Mutating a nanobody against a bacterial C_GCAxxG_C_C family protein

Target, a bacterial C_GCAxxG_C_C family protein: MRKTEKSENAVCYKHNGMNCCQAVIAAYADELGLDMETVKKLGSAFGMGMGNMSGNCGALVGAQIVLGMREYSGRPISAKARSLYAQFVGKCGASTCIDIKGVTTGRVLCSCDDCVANAVDILEEMAQ

Starting nanobody and first baseline, numbered sequentially like the target: EVQLVESGGGLVQAGGSLRLSCVASGIGANLDLMAWYRQPPGNERDWVATIVEDLLLYADSVKGRFTVSRDNAKNTLYLQMNSLEPEDTATYYCWDVDKNIWGQGTLVTVSS

Co-folded model of the target and the binder:
Amino acid sequence: MRKTEKSENAVCYKHNGMNCCQAVIAAYADELGLDMETVKKLGSAFGMGMGNMSGNCGALVGAQIVLGMREYSGRPISAKARSLYAQFVGKCGASTCIDIKGVTTGRVLCSCDDCVANAVDILEEMAQ
Amino acid sequence: EVQLVESGGGLVQAGGSLRLSCVASGIGANLDLMAWYRQPPGNERDWVATIVEDLLLYADSVKGRFTVSRDNAKNTLYLQMNSLEPEDTATYYCWDVDKNIWGQGTLVTVSS
């Protein structure tokens, strides 16, 4: 039953021409003081598992960028990055595009919309 | 609802060629991320090829012999199979990965 406006907005951005990474960052653009052109550029290389499906899911990458923008204060945030990563894998089943989509196994672990929504939900849970 | 229908299967001699078709129909049908799978008699379904945007991925067993392509105007996915071997005998399925929709399959029999 939990549903956030940011996760709905991120899915909407995904449906309106953004890749998963761009979509997650875009949902935070106002909070982070980013214009949409900058958001699109930042996320542009992270679609389709970094172009070959073998890289990390773009929604995970977008969430890590948002985490950095929220939390960085001059010191490493590796512990928080590990937590976000682990929660994403727990909700989505894997971290790579090819595994999440089940391209070579025939078994989809998580839809693109759910990956985007889950990434946002994790960010919001971590901010509490 | 989206439906996928494969065709083009049949009996062919080893060394021969076949082209399979998969027609996507229904509201929301597209060919954005598509795969071919095959199920040899008495065995599990095996991945054959995937097409997404300009990226083509092939199983090692078919590289150089099979080519996946699509015609978006006809909502049709193709699998060109050359240099067929008896081991290619299987029911071939197309799969819309994002929608998780499978076709019913088309049988290819390669005789020695």

Every binding verdict here comes from assessing a predicted structure, so neither structures nor outcomes have been measured.

1. Q: Is L57→S, in the binder's CDR2, a good or bad idea for binding? A: A bad idea: predicted binding drops sharply. L57 has no stable contact with the target, yet with serine there the binder cannot be placed reliably. The contacts do not explain this, though a hydrophobic side chain may help support the binding surface. The baseline stays.

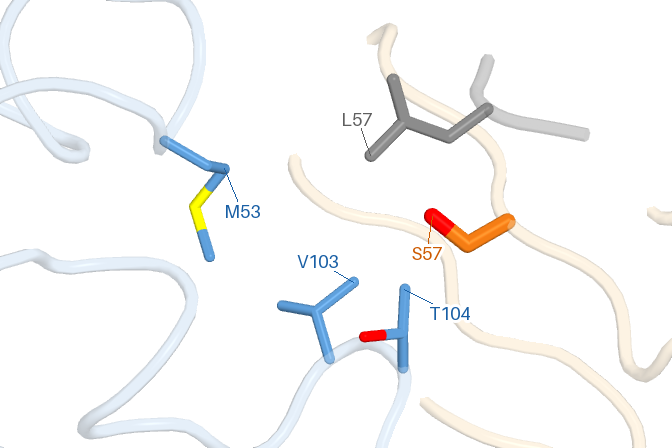
L57→S is shown with target M53, V103 and T104, with the old side chain gray, the new one orange and target residues blue, as in all close-ups. Only one of the repeated predictions is pictured each time, with dashes for its possible hydrogen bonds; the text counts only contacts that most of the models share.

2. Q: Compare the mutant carrying L33→N in CDR1 and D98→V in CDR3 with the baseline: which should bind more tightly? A: The baseline is predicted to, by far. L33 rests against target M53 and K101, and D98 forms a salt bridge with that same lysine. The mutant has no dependable binding pose. It makes a hydrophobic contact polar and removes a charge partner, and either could be responsible.

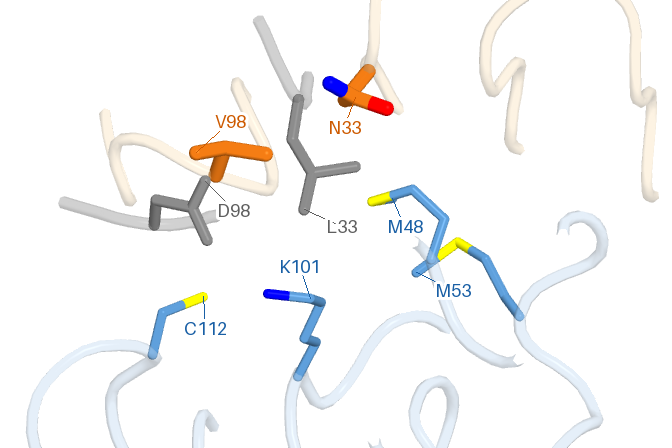
L33→N and D98→V are shown with target M48, M53, K101 and C112.

3. Q: Do L55→N and L57→Y, both in CDR2, disrupt association with the target? A: Yes, predicted association is badly disrupted, and the pair is dropped. L55 lies against target M48 and N52, while L57 has no lasting contact. No convincing complex emerges for the mutant. Asparagine offers less hydrophobic surface and tyrosine needs more room, but their effects cannot be separated.

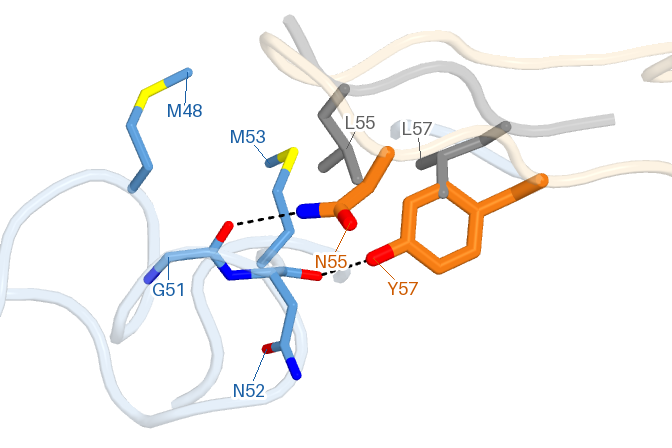
L55→N and L57→Y are shown with target M48, G51, N52 and M53.

4. Q: What about W95→Y with N100→D in CDR3: good idea or bad? A: Bad; predicted binding falls steeply, so the baseline holds. W95 covers target G102, V103, G106 and V108, and N100 also meets V108. The mutant's position on the target is uncertain. A smaller ring may cover this glycine-rich loop poorly, or a new charge may sit badly beside a valine.

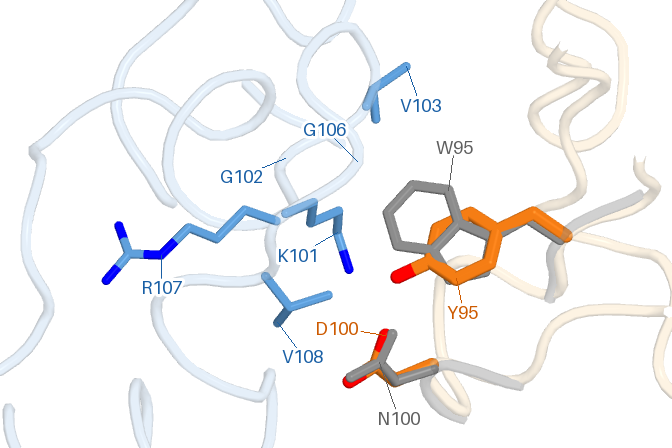
W95→Y and N100→D, laid onto the earlier design's pose, are shown with target K101, G102, V103, G106, R107 and V108.

5. Q: Which is the tighter binder, the CDR3 mutant V97→A or the baseline? A: The baseline, according to the prediction. V97 presses against target K101, whereas alanine only grazes K101 and V108. Lysine has a long hydrocarbon stem below its charge, and valine's two methyl groups probably reach it better than alanine can.

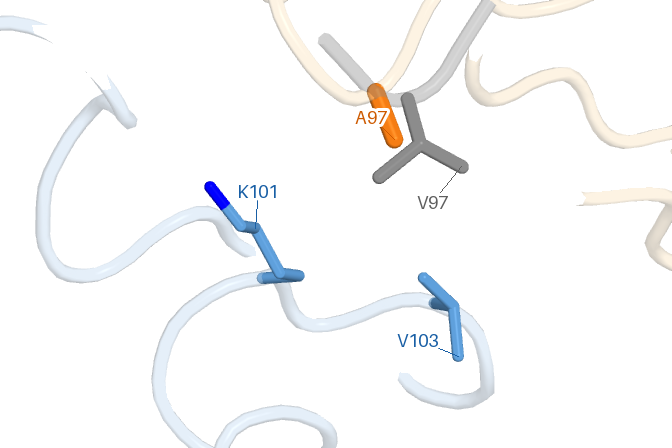
V97→A is shown with target K101 and V103.

6. Q: Does V52→A in CDR2 disrupt association? A: No, predicted association is promoted. V52 contacts target M48 and M53. Alanine keeps only M48, but binder L55 now picks up M53. A smaller side chain may let CDR2 settle more comfortably against the two methionines. This mutant becomes the baseline.

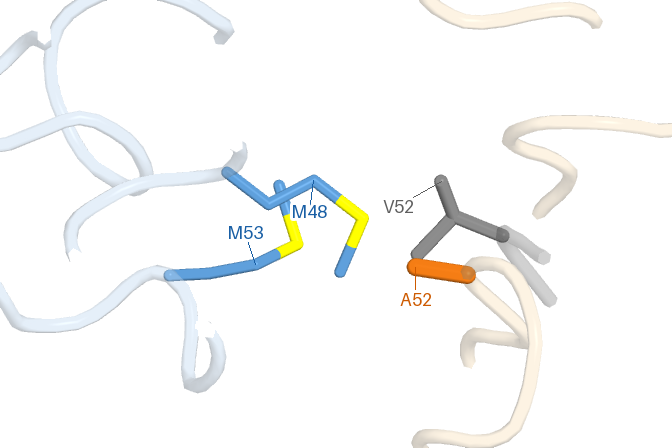
V52→A is shown with target M48 and M53.

7. Q: Is V97→E in CDR3 a good move for binding? A: No, predicted binding drops a long way, and valine stays. Glutamate keeps valine's contact with target K101 and adds V108, but forms no salt bridge with the lysine. Binder W95 also loses target V103. The likely problem is an unpaired charge in a spot that suits hydrophobic packing.

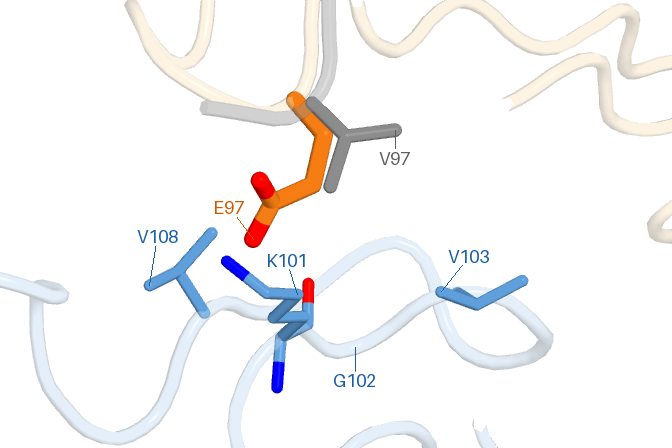
V97→E is shown with target K101, G102, V103 and V108.

8. Q: Set T50→I with L57→M, both in CDR2, against the baseline: which binds more tightly? A: The mutant is predicted to. Isoleucine keeps threonine's contact with target V103, replacing a hydroxyl with hydrocarbon that should suit a valine. L57 only brushes target I98 in the baseline, and methionine brushes both I98 and T104. Elsewhere, binder A52 gains target M53 as L55 loses it, and binder V97 gains V103. This comparison cannot divide the credit, and both mutations join A52 in the new baseline.

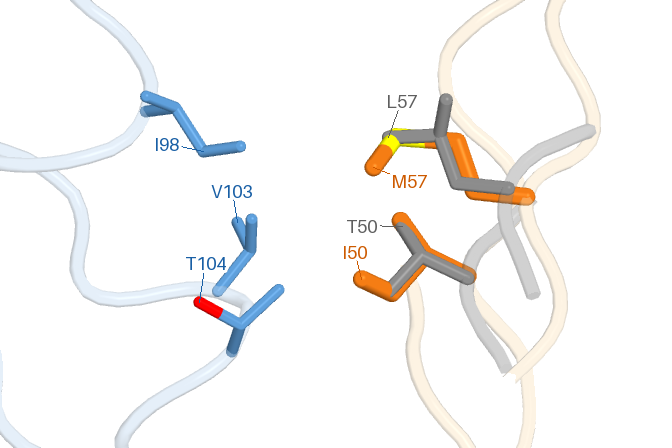
T50→I and L57→M are shown with target I98, V103 and T104.

9. Q: Do L33→A in CDR1 and D98→W in CDR3 disrupt association? A: Yes, severely in the prediction, and neither is kept. L33 touches target M53, K101 and V103, while alanine holds none of them. Tryptophan spreads over target M48, M53, C97 and K101 but gives up the salt bridge. Binder L55 gains both methionines, while A52 loses M53 and V97 loses K101 and V103. The added bulk apparently cannot make up for the lost packing and charge pairing.

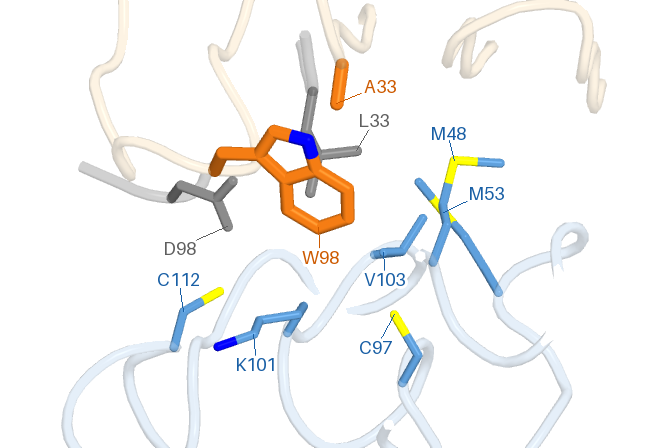
D98→W and L33→A are shown with target M48, M53, C97, K101, V103 and C112.

10. Q: How about L33→S in CDR1 with A52→I in CDR2: good idea or bad? A: Bad; predicted binding drops, and the baseline remains. Serine loses leucine's hold on target M53, K101 and V103, while isoleucine meets the same M48 and M53 as alanine. Binder L55 gains those methionines, but V97 loses target K101. A gap at 33, crowding at 52, or both could account for the result.

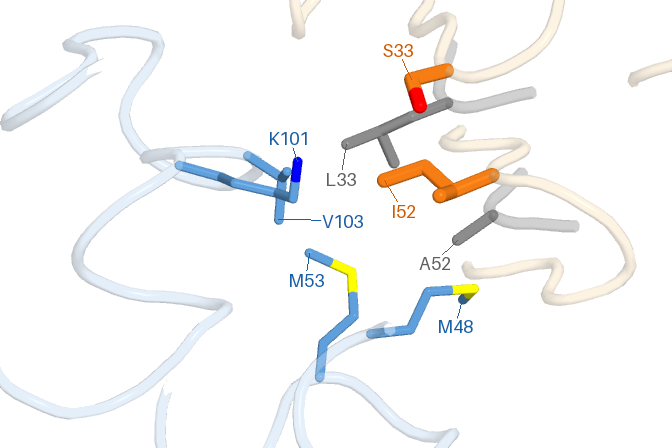
A52→I and L33→S are shown with target M48, M53, K101 and V103.

11. Q: Between the CDR2 mutant L55→S and the baseline, which binds more tightly? A: The baseline, by a wide predicted margin. L55 sits against target N52, and with serine the binder finds no reliable pose. Although asparagine is polar, a small polar partner is evidently not enough. Leucine's bulk may matter for covering this target loop or for shaping CDR2.

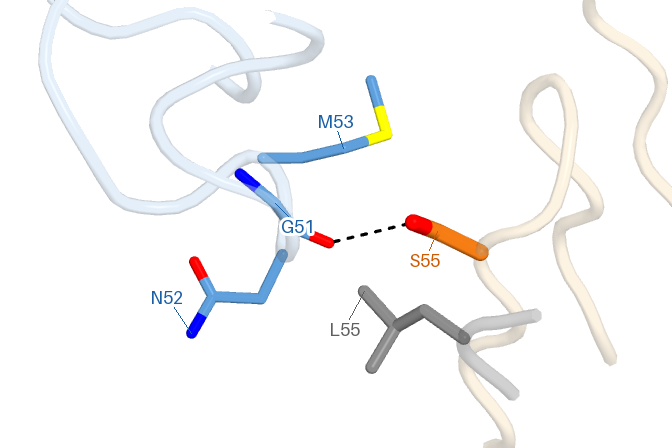
L55→S is shown with target G51, N52 and M53.

12. Q: Is association disrupted by L33→A in CDR1 together with M57→L in CDR2? A: Yes, the predicted disruption is large, and the pair is discarded. In the baseline, L33 spans target M53, K101 and V103, and M57 lightly touches I98 and T104. The mutant cannot be positioned with confidence. Shortening L33 plausibly leaves a hollow, but this pair alone does not assign the blame.

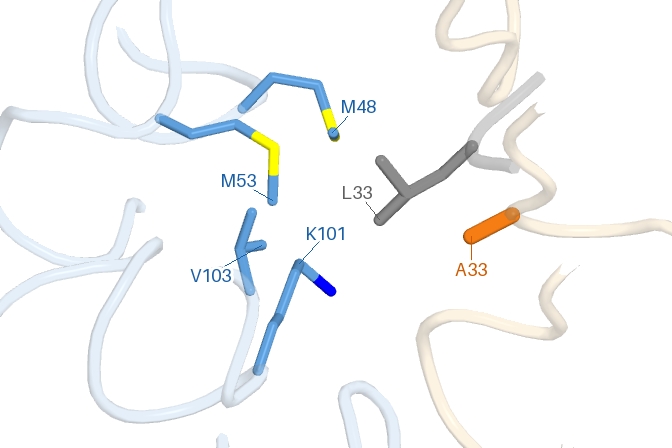
L33→A is shown with target M48, M53, K101 and V103.

13. Q: And M57→L by itself: good idea or bad? A: Bad; predicted binding drops, so M57 stays. Methionine's glancing contacts with target I98 and T104 disappear with leucine, suggesting that the longer, more flexible chain is useful here. Methionine therefore helps alongside I50, although I50's own contribution remains unknown. The loss is smaller than in mutant 12, which implies that L33→A does additional harm there.

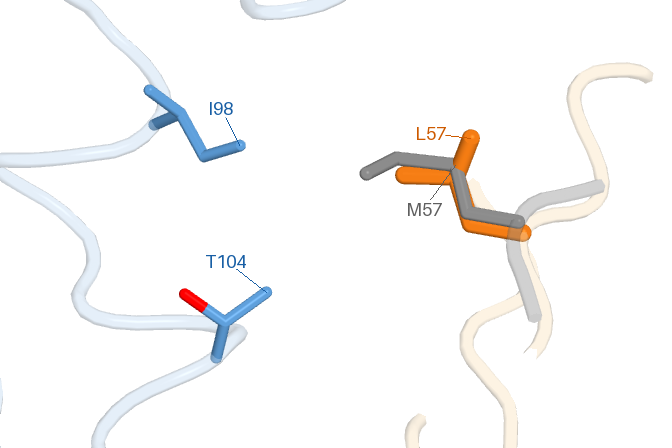
M57→L is shown with target I98 and T104.

14. Q: With A52, I50 and M57 in place, which binds more tightly, the CDR3 mutant V97→A or the baseline? A: The prediction favors the baseline. V97 now nestles against both target K101 and V103, while alanine merely skims those two and V108. As in mutant 5, alanine seems too short to fill the space.

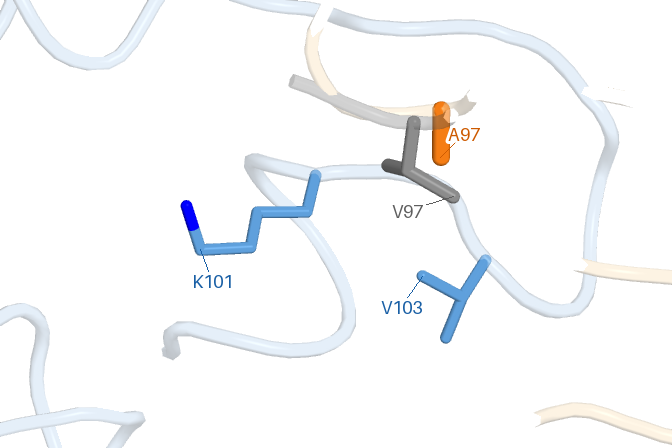
V97→A is shown with target K101 and V103.

15. Q: Does A52→L in CDR2 disrupt association? A: Yes, predicted association weakens, and alanine is retained. Leucine contacts target M48 and M53 just as alanine does, but neighboring binder E53 loses M48. Together with the gain from V52→A, this suggests a tight space where extra bulk pushes the loop out of position.

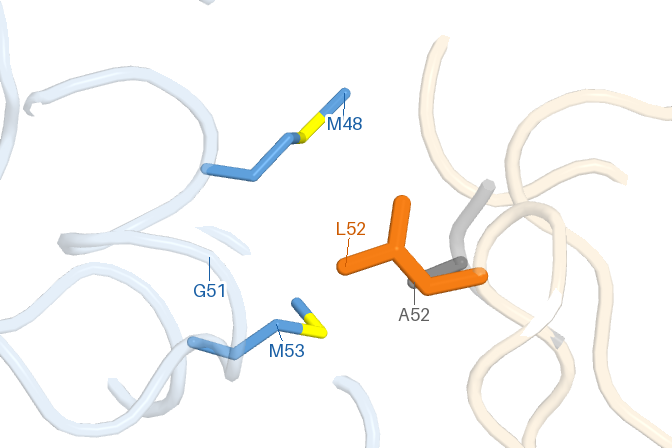
A52→L is shown with target M48, G51 and M53.

16. Q: Is L55→F in CDR2 with D98→T in CDR3 a good or bad idea? A: A bad one; predicted binding falls heavily, leaving the baseline unchanged. Phenylalanine keeps leucine's contact with target N52 and adds M53. Threonine loses the salt bridge to target K101 and makes no stable contact in its place. The missing charge pair is a plausible cause, but a poorly fitting ring cannot be excluded.

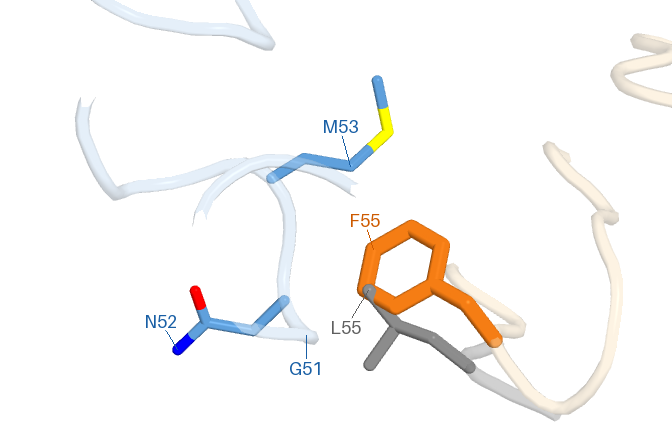
L55→F is shown with target G51, N52 and M53.

The best design is mutant 8, which carries T50→I, V52→A and L57→M. Its predicted binding is far better than that of the starting nanobody, and its modelled interface is moderately confident.

Final sequence: EVQLVESGGGLVQAGGSLRLSCVASGIGANLDLMAWYRQPPGNERDWVAIIAEDLLMYADSVKGRFTVSRDNAKNTLYLQMNSLEPEDTATYYCWDVDKNIWGQGTLVTVSS

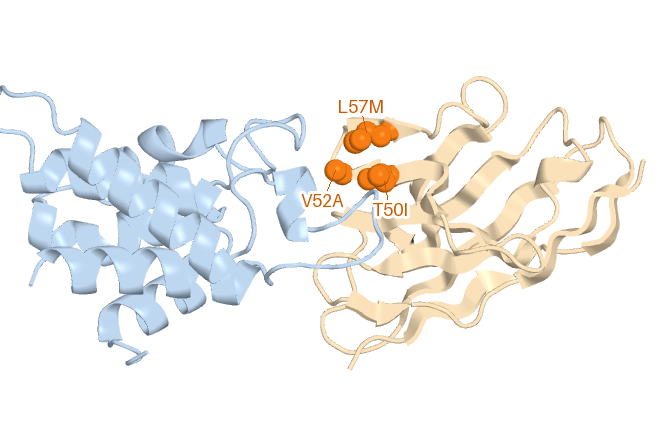
The whole final complex is shown with the target pale blue, the binder pale orange and the side chains that differ from the start as orange spheres.

What does this target want from a binder? The predictions favor close, mostly hydrophobic coverage of two regions, M48 to M53 and K101 to V108. Binder L33 links them by meeting target M53, K101 and V103. Around V103, the favored set also includes binder I50, V97 and the broad ring of W95. Against the target's methionines, binder position 52 does best with a small alanine, while 55 favors leucine beside target N52. At 57, methionine is preferred despite its light contacts.

The favored design also keeps binder D98 paired with target K101. Every mutant replacing it fares far worse, although each has a second mutation. In the framework, binder Y37 hydrogen-bonds to the backbone of target V103, T105 and G106, W47 lies against T104, and W102 meets G106. These three are never varied, so their importance is inferred from the structure alone.

The predictions argue against shrinking L33, adding bulk at 52, placing serine at 55 or 57, and using alanine or glutamate at 97. Throughout, they favor side chains that fit the available space, and touching more target residues does not by itself improve a design.